User: The target is the protein component of ribonuclease P from Eggerthellaceae.

Target sequence: MRNTIKSSTEISSIFTHGKRYNTSGMTLIVLDAQHGPSGRVAFIAGKKNGNAVWRNAAKRRMRALCADFGGSISGLDIVFLAKRRILQLPYQKLQNEGMKIMRSLRKEEAQRNEQEA

Starting nanobody, numbered sequentially along the chain: EVQLVESGGGLVQTGGSLRLSCTASGSLSSALYMGWYRQVPGTQYELVAGIIVDGTIIYEDSVKGRFTISRDNAKNTLYLQMNSLKPEDTGMYYCAGDWESQTWASWGQGTQVTVSS

Predicted complex (target, then binder):
Amino acid sequence: MRNTIKSSTEISSIFTHGKRYNTSGMTLIVLDAQHGPSGRVAFIAGKKNGNAVWRNAAKRRMRALCADFGGSISGLDIVFLAKRRILQLPYQKLQNEGMKIMRSLRKEEAQRNEQEA
Amino acid sequence: EVQLVESGGGLVQTGGSLRLSCTASGSLSSALYMGWYRQVPGTQYELVAGIIVDGTIIYEDSVKGRFTISRDNAKNTLYLQMNSLKPEDTGMYYCAGDWESQTWASWGQGTQVTVSS
Repeated sequence: MRNTIKSSTEISSIFTHGKRYNTSGMTLIVLDAQHGPSGRVAFIAGKKNGNAVWRNAAKRRMRALCADFGGSISGLDIVFLAKRRILQLPYQKLQNEGMKIMRSLRKEEAQRNEQEA
Repeated sequence: EVQLVESGGGLVQTGGSLRLSCTASGSLSSALYMGWYRQVPGTQYELVAGIIVDGTIIYEDSVKGRFTISRDNAKNTLYLQMNSLKPEDTGMYYCAGDWESQTWASWGQGTQVTVSS
């Protein structure tokens, strides 16, 4: 189960202050959690890349990938942004690339929490 | 790196109007996010208005109905039309934008808006 970012203002902050991590099929944009210690996620598919059918399918794929990654990361707000090719690439490729980023982020957050303790 | 240059600031009386412009060195049509922020020195940046790649337009509550964000892709320019200006709208106004090719968002150097009583 994952917490969803509902505030447009908070999503805007992720775009302007967050760090981008690119993969072949999606971009992850990561910012420290803006609302409490729980991590949250949002899924965005741009109108330039496709119609409503494509956008819905792209978001569904990113939701499935996020679940495979173990959901949100405590302490982080993450935007998943679809690239045009997300529906053309093998699911396992998307899974492997995204997992590398998510593991690295979990490790960094674990280290930061240890230093704060 | 995409460069952003704001213009159109100035001194205006309460009730007046200004139009801010932000010219980008990169294509606005490829931006993941474009937005306007404002700051009074010594305070946090406040979102004024933004456009997300999925077509969502965001306004800060205190400017809704008075300010309009728009863009002209042919001129590669983002606009902020500010009507019914109030003294509390005084601040340095910044354009910010997010492109996939960059790790961090680009920010302009700002344009001053001063609303006198």

Advisor: All the structures and binding effects discussed here, however plausible, are computed rather than measured.

User: In the binder's CDR2, Thr56 only grazes target Ser8. What does Thr56Glu do?

Advisor: The mutant is predicted to bind much more weakly, and it has no reliable modelled pose. So marginal an original contact does not explain the drop. The starting design remains the reference.

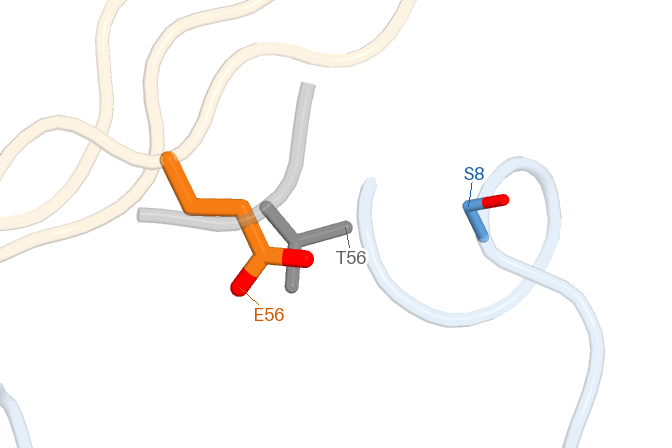
Thr56Glu beside target Ser8, with the old side chain in gray, the new one in orange and target residues in blue. Here and below, any dashes link polar atoms that lie close in one sampled model; the text counts only contacts that most of the models share.

User: Binder Tyr33, in CDR1, hydrogen-bonds to target Ser12 and lies against Ser12, Phe15 and Thr16. Binder Ile58, in CDR2, touches target Ser8. What about Tyr33Phe with Ile58Val?

Advisor: Predicted binding is reduced, and the pose is uncertain. Phenylalanine lacks tyrosine's hydroxyl, so losing the hydrogen bond is a plausible cause, though the two substitutions are not separated here.

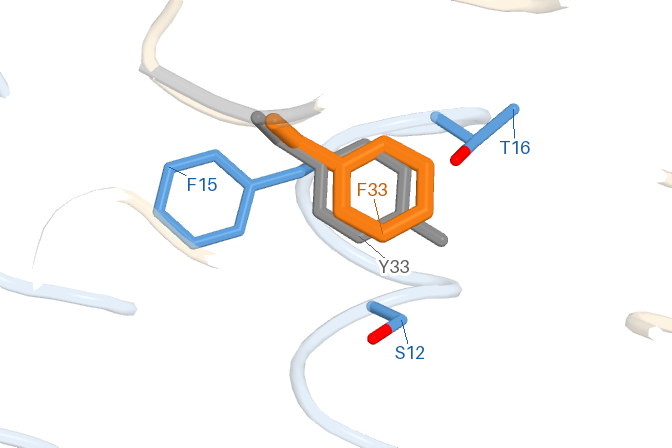
Tyr33Phe with target Ser12, Phe15 and Thr16.

User: Binder Leu32, in CDR1, rests on target Phe15 and Leu81. Binder Val53, in CDR2, meets target Gly46 and forms a backbone hydrogen bond with Lys47. How does Leu32Arg with Val53Phe fare?

Advisor: It ranks far lower, with no trustworthy placement on the target. Arginine would bring positive charge near target Arg20, and phenylalanine may crowd the loop around Gly46. Either could be responsible.

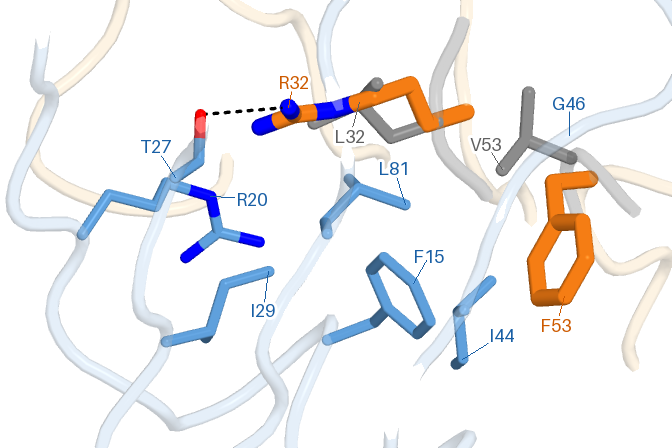
Leu32Arg and Val53Phe amid target Phe15, Arg20, Gly46 and Leu81.

User: Binder Asp54, in CDR2, lies against target Ile44, while binder Ala96, at the base of CDR3, brushes target Thr16. What happens with Asp54Gln and Ala96Ser?

Advisor: The pair is computed to be strongly unfavorable, and its pose is unreliable. Removing a negative charge near the target's basic Lys47 and Lys48 may hurt, but the serine could contribute too.

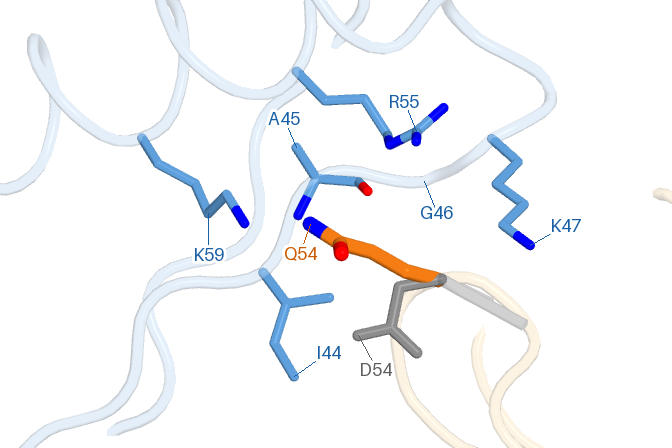
Asp54Gln overlaid on the reference pose, near target Ile44, Lys47, Arg55 and Lys59.

User: Back at binder Leu32, which contacts target Phe15 and Leu81, what does Leu32Glu do alone?

Advisor: This mutant is predicted to bind much more tightly and becomes the reference. Glu32 forms a salt bridge with target Arg20 while still touching Leu81. Binder Ser30 also gains a backbone hydrogen bond to target Lys48. Glutamate probably suits this spot because its carbon stem can lie on the hydrophobic surface while its charged tip reaches the arginine.

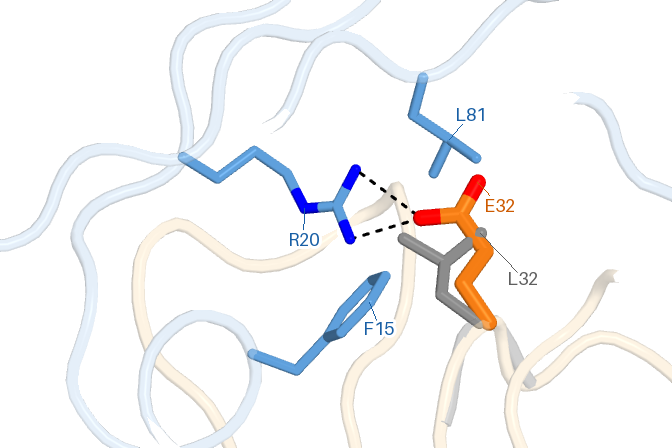
Leu32Glu with target Phe15, Arg20 and Leu81.

User: Binder Ala31, in CDR1, has only a faint contact with target Lys48. What if Ala31Thr accompanies Glu32Gln, at the residue that pairs with target Arg20?

Advisor: Predicted binding is reduced. Thr31 remains peripheral, while Gln32 rests on target Phe15 and Leu81 without a salt bridge. Binder Ser30 loses its hydrogen bond as well. Glutamine is nearly glutamate's shape, so the missing charge is the likeliest explanation, although the threonine may play a part.

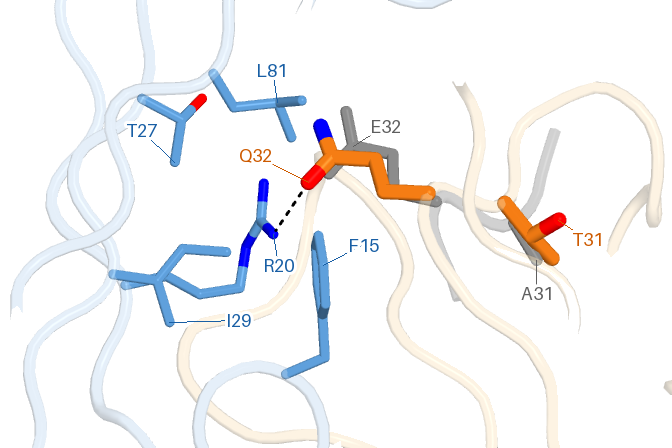
Glu32Gln and Ala31Thr, with target Phe15, Arg20 and Leu81.

User: Binder Trp104, in CDR3, covers target Gly18 and Lys19. What about Trp104Gln together with Ala31Asn, at the edge near target Lys48?

Advisor: The mutant ranks far below the reference and cannot be placed with confidence. A broad indole ring can lie over a glycine and a lysine's carbon chain in a way glutamine cannot. That may account for the loss, though Asn31 is not tested alone.

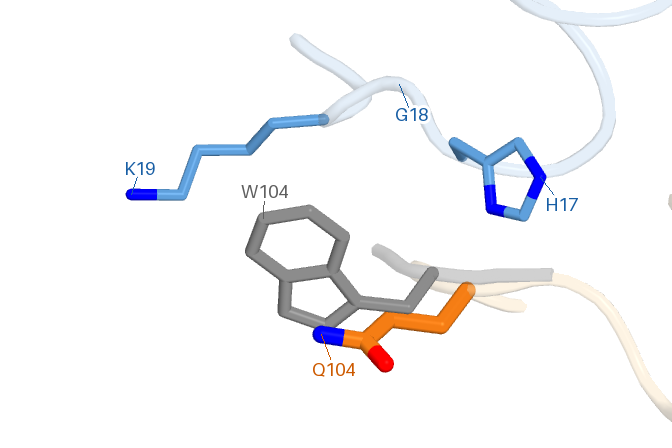
Trp104Gln beside target His17, Gly18 and Lys19.

User: Binder Asp98, in CDR3, touches target Phe15 and forms a salt bridge with Arg20. What comes of Asp98Leu combined with Ile58Val, next to target Ser8?

Advisor: Predicted binding is improved, and both substitutions join the reference. Leu98 gives up the salt bridge but nestles against target Phe15 and Ile29, while Val58 keeps the Ser8 contact. With binder Glu32 already pairing with Arg20, a hydrophobic side chain may serve better here than a second acid. Neither substitution is isolated, however.

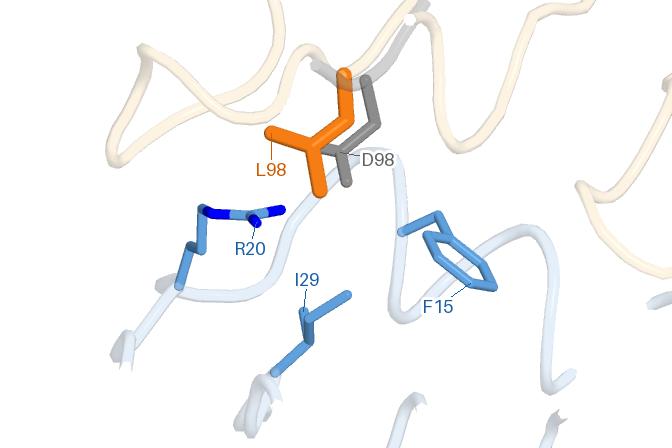
Asp98Leu with target Phe15, Arg20 and Ile29.

User: Binder Ile52, in CDR2, sits against target Ile11 and Phe15, and binder Val58 against target Ser8. How about Ile52Val with Val58Thr?

Advisor: Predicted binding is essentially unchanged, so the reference stays. Val52 keeps target Phe15 and trades Ile11 for Ile44, and Thr58 still touches Ser8. These modest changes between branched side chains seem to preserve enough of the fit.

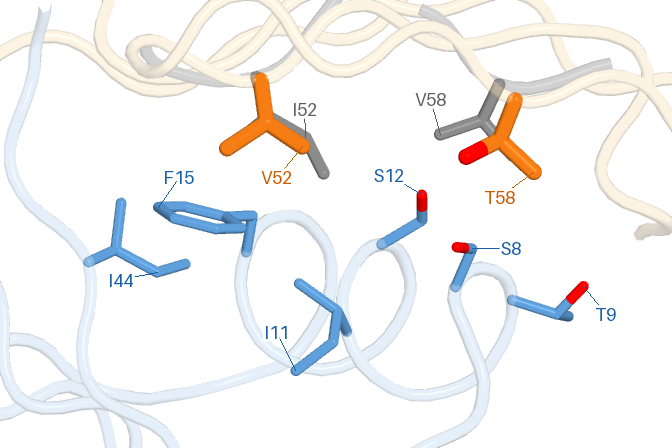
Ile52Val and Val58Thr among target Ser8, Ile11, Phe15 and Ile44.

User: Binder Glu32 now contacts target Phe15 and Leu81 as well as bridging to Arg20. Binder Gly55, in CDR2, just reaches target Lys47. What do Glu32Thr and Gly55Trp do?

Advisor: Together they are computed to be unfavorable. Thr32 retains only target Phe15. Trp55 lies along target Lys47 and Lys48, but binder Val53 loses contact with target Gly46, and binder Asp54 with target Ile44. The lost salt bridge probably matters, and the large ring may also displace CDR2.

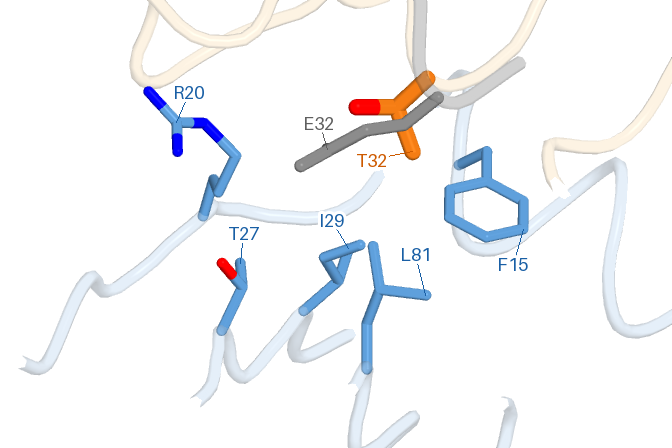
Glu32Thr with target Phe15, Arg20 and Leu81.

User: Binder Val53 touches target Gly46 and Leu81, and binder Asp54 touches target Ile44. What about Val53Ile with Asp54Ser?

Advisor: That mutant is predicted to bind more weakly. Ile53 keeps the same partners, whereas Ser54 only skims the target from Ile44 to Lys47. This points tentatively to the serine, which is smaller than aspartate and uncharged.

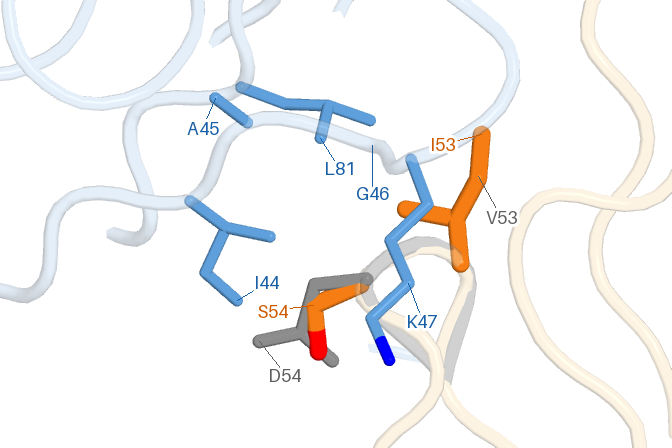
Val53Ile and Asp54Ser facing target Ile44 through Lys47, and Leu81.

User: Binder Ser29, in CDR1, makes a backbone hydrogen bond to target Lys48. Does Ser29Thr change anything?

Advisor: It ranks about level with the reference and is not carried forward. Thr29 makes the same bond, as might be expected for an interaction through the main chain.

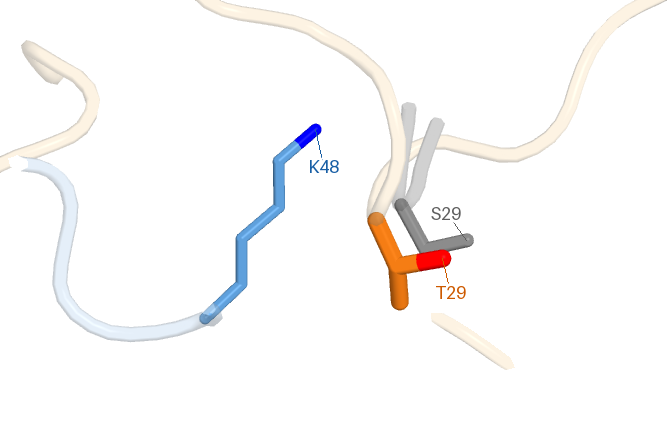
Ser29Thr beside target Lys48.

User: And Ser29Gln at that same position, with Val53Gln next to target Gly46 and Leu81?

Advisor: Predicted binding is again about the same. Gln29 preserves the bond to target Lys48. Gln53 keeps both of valine's partners, adds Lys48 and bonds backbone to backbone with Lys47, but binder Glu32 and Ile52 lose contact with target Phe15. The gains and losses may cancel, and the reference stands.

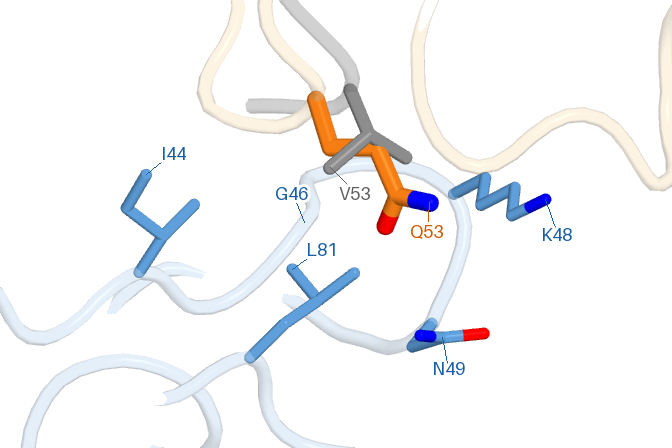
Val53Gln with target Gly46, Lys48 and Leu81.

User: Binder Glu32 pairs with target Arg20, and binder Tyr33 lies across target Ser12, Phe15 and Thr16. What happens with Glu32Tyr and Tyr33Arg?

Advisor: Predicted binding is sharply reduced, with no dependable pose. The pair removes both the acid facing Arg20 and the ring resting on the target's helix, while adding positive charge against a basic protein. Any of these could contribute.

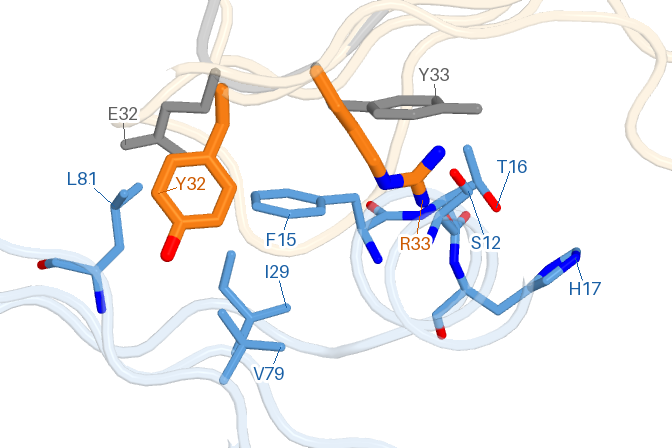
Tyr33Arg and Glu32Tyr overlaid on the reference pose, near target Ser12, Phe15, Thr16 and Leu81.

User: What about Val53Ala alone, shortening the side chain that meets target Gly46 and Leu81?

Advisor: The ranking hardly moves, and the reference keeps valine. Ala53 loses both contacts but forms a backbone hydrogen bond with target Lys47. Valine's packing therefore seems dispensable.

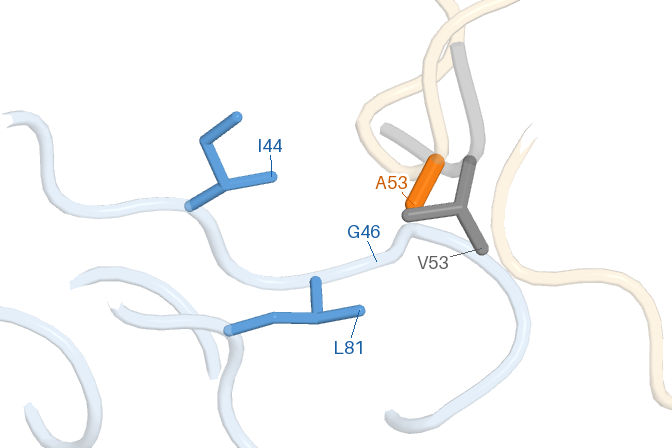
Val53Ala near target Ile44, Gly46 and Leu81.

User: Binder Gly55 grazes target Lys47. Binder Glu100, in CDR3, leans on target Arg20 and makes a backbone hydrogen bond with it. How do Gly55Leu and Glu100Asp fare?

Advisor: The mutant is predicted to bind more tightly and is the new reference. Leu55 settles against target Gly46 and Lys47, and Asp100 keeps the backbone bond. Binder Asp54 shifts from target Ile44 to Gly46 and gains a hydrogen bond to the Lys47 backbone. A closer fit of CDR2 to this loop is a plausible reason, although Asp100 may share the credit.

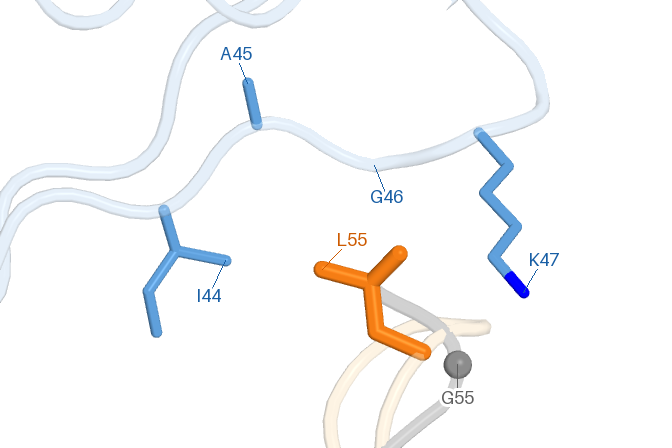
Gly55Leu alongside target Ile44, Ala45, Gly46 and Lys47.

User: In this reference, binder Glu32 bridges to target Arg20, hydrogen-bonds to Thr27 and touches Phe15 and Leu81. Binder Asp54 hydrogen-bonds to the backbone of target Lys47 and Lys48. What about Glu32Tyr with Asp54Phe?

Advisor: This combination is computed to be unfavorable. Tyr32 touches the same four target residues but makes neither the salt bridge nor the hydrogen bond. Phe54 merely rests on target Lys48, and binder Tyr33 loses its bond to target Ser12. Aromatic packing apparently cannot make up for these polar interactions.

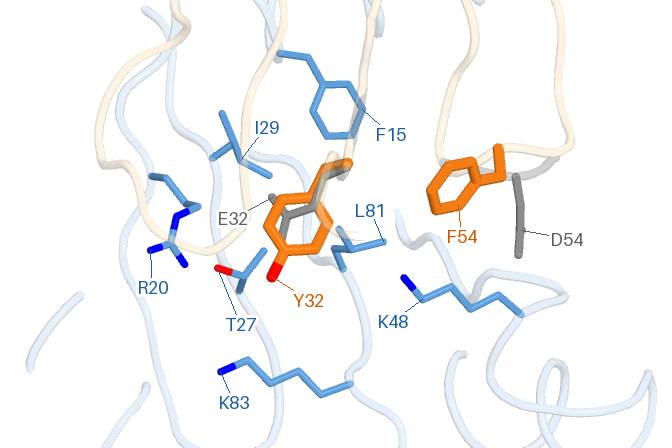
Glu32Tyr and Asp54Phe with target Phe15, Arg20, Thr27, Lys48 and Leu81.

User: Binder Ile52 contacts target Ser8, Ile11 and Phe15, while binder Asp54 holds the backbone of target Lys47 and Lys48. What do Ile52Leu and Asp54Gly do?

Advisor: The mutant ranks lower. Leu52 keeps target Ile11 and Phe15 but loses Ser8, and Gly54 scarcely reaches the loop. The missing aspartate hydrogen bonds are the more likely cause. Every mutant replacing Asp54 ranks below its reference, though each also carries a second substitution.

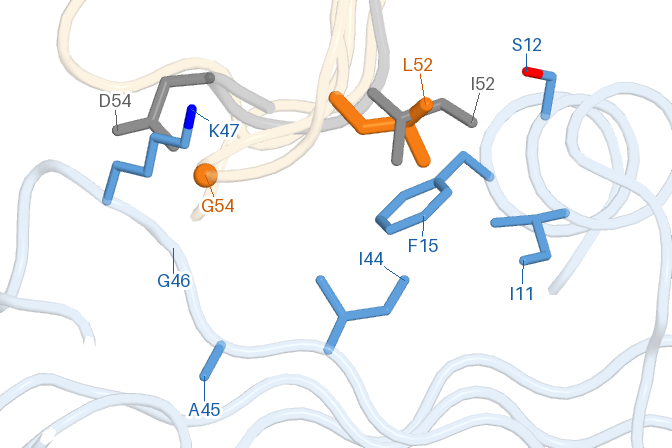
Ile52Leu and Asp54Gly with target Ile11, Phe15, Gly46 and Lys47.

User: Which design ranks highest overall?

Advisor: The one carrying Leu32Glu, Gly55Leu, Ile58Val, Asp98Leu and Glu100Asp. It is predicted to bind much more tightly than the starting nanobody, with a confidently modelled interface.

Final sequence: EVQLVESGGGLVQTGGSLRLSCTASGSLSSAEYMGWYRQVPGTQYELVAGIIVDLTIVYEDSVKGRFTISRDNAKNTLYLQMNSLKPEDTGMYYCAGLWDSQTWASWGQGTQVTVSS

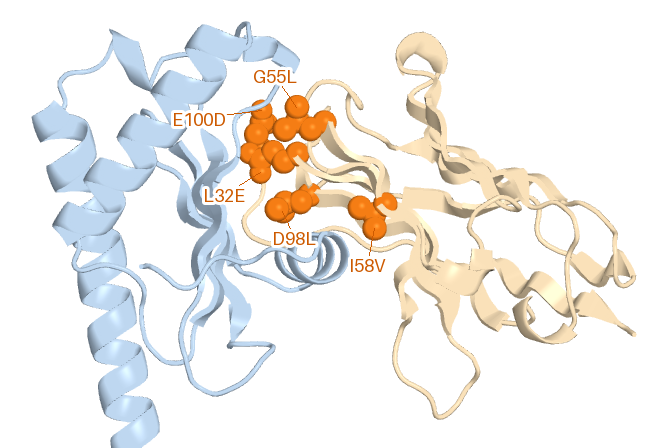
The whole final complex, with the target in pale blue, the binder in pale orange and side chains that differ from the start as orange spheres.

User: What does this target want from a binder?

Advisor: The predictions most clearly favor glutamate at binder position 32, pairing with target Arg20 beside Phe15 and Leu81. The remaining preferences rest largely on paired substitutions and are less certain. They favor hydrophobic side chains around target Phe15, from binder Leu98 and Ile52, with Tyr33 on the target's helix and Trp104 over target Gly18 and Lys19. At the target's Gly46 to Lys48 stretch, they favor binder Asp54 for hydrogen bonds and Leu55 for packing.

Binder positions 29, 53 and 58 tolerate some variety, though the mutant with phenylalanine at 53 ranks far lower. The predictions argue against neutral or positive residues at 32, against replacing Tyr33, Asp54 or Trp104, and against glutamate at 56. Negative charge appears to help where it meets a specific partner, but this basic target does not reward it everywhere.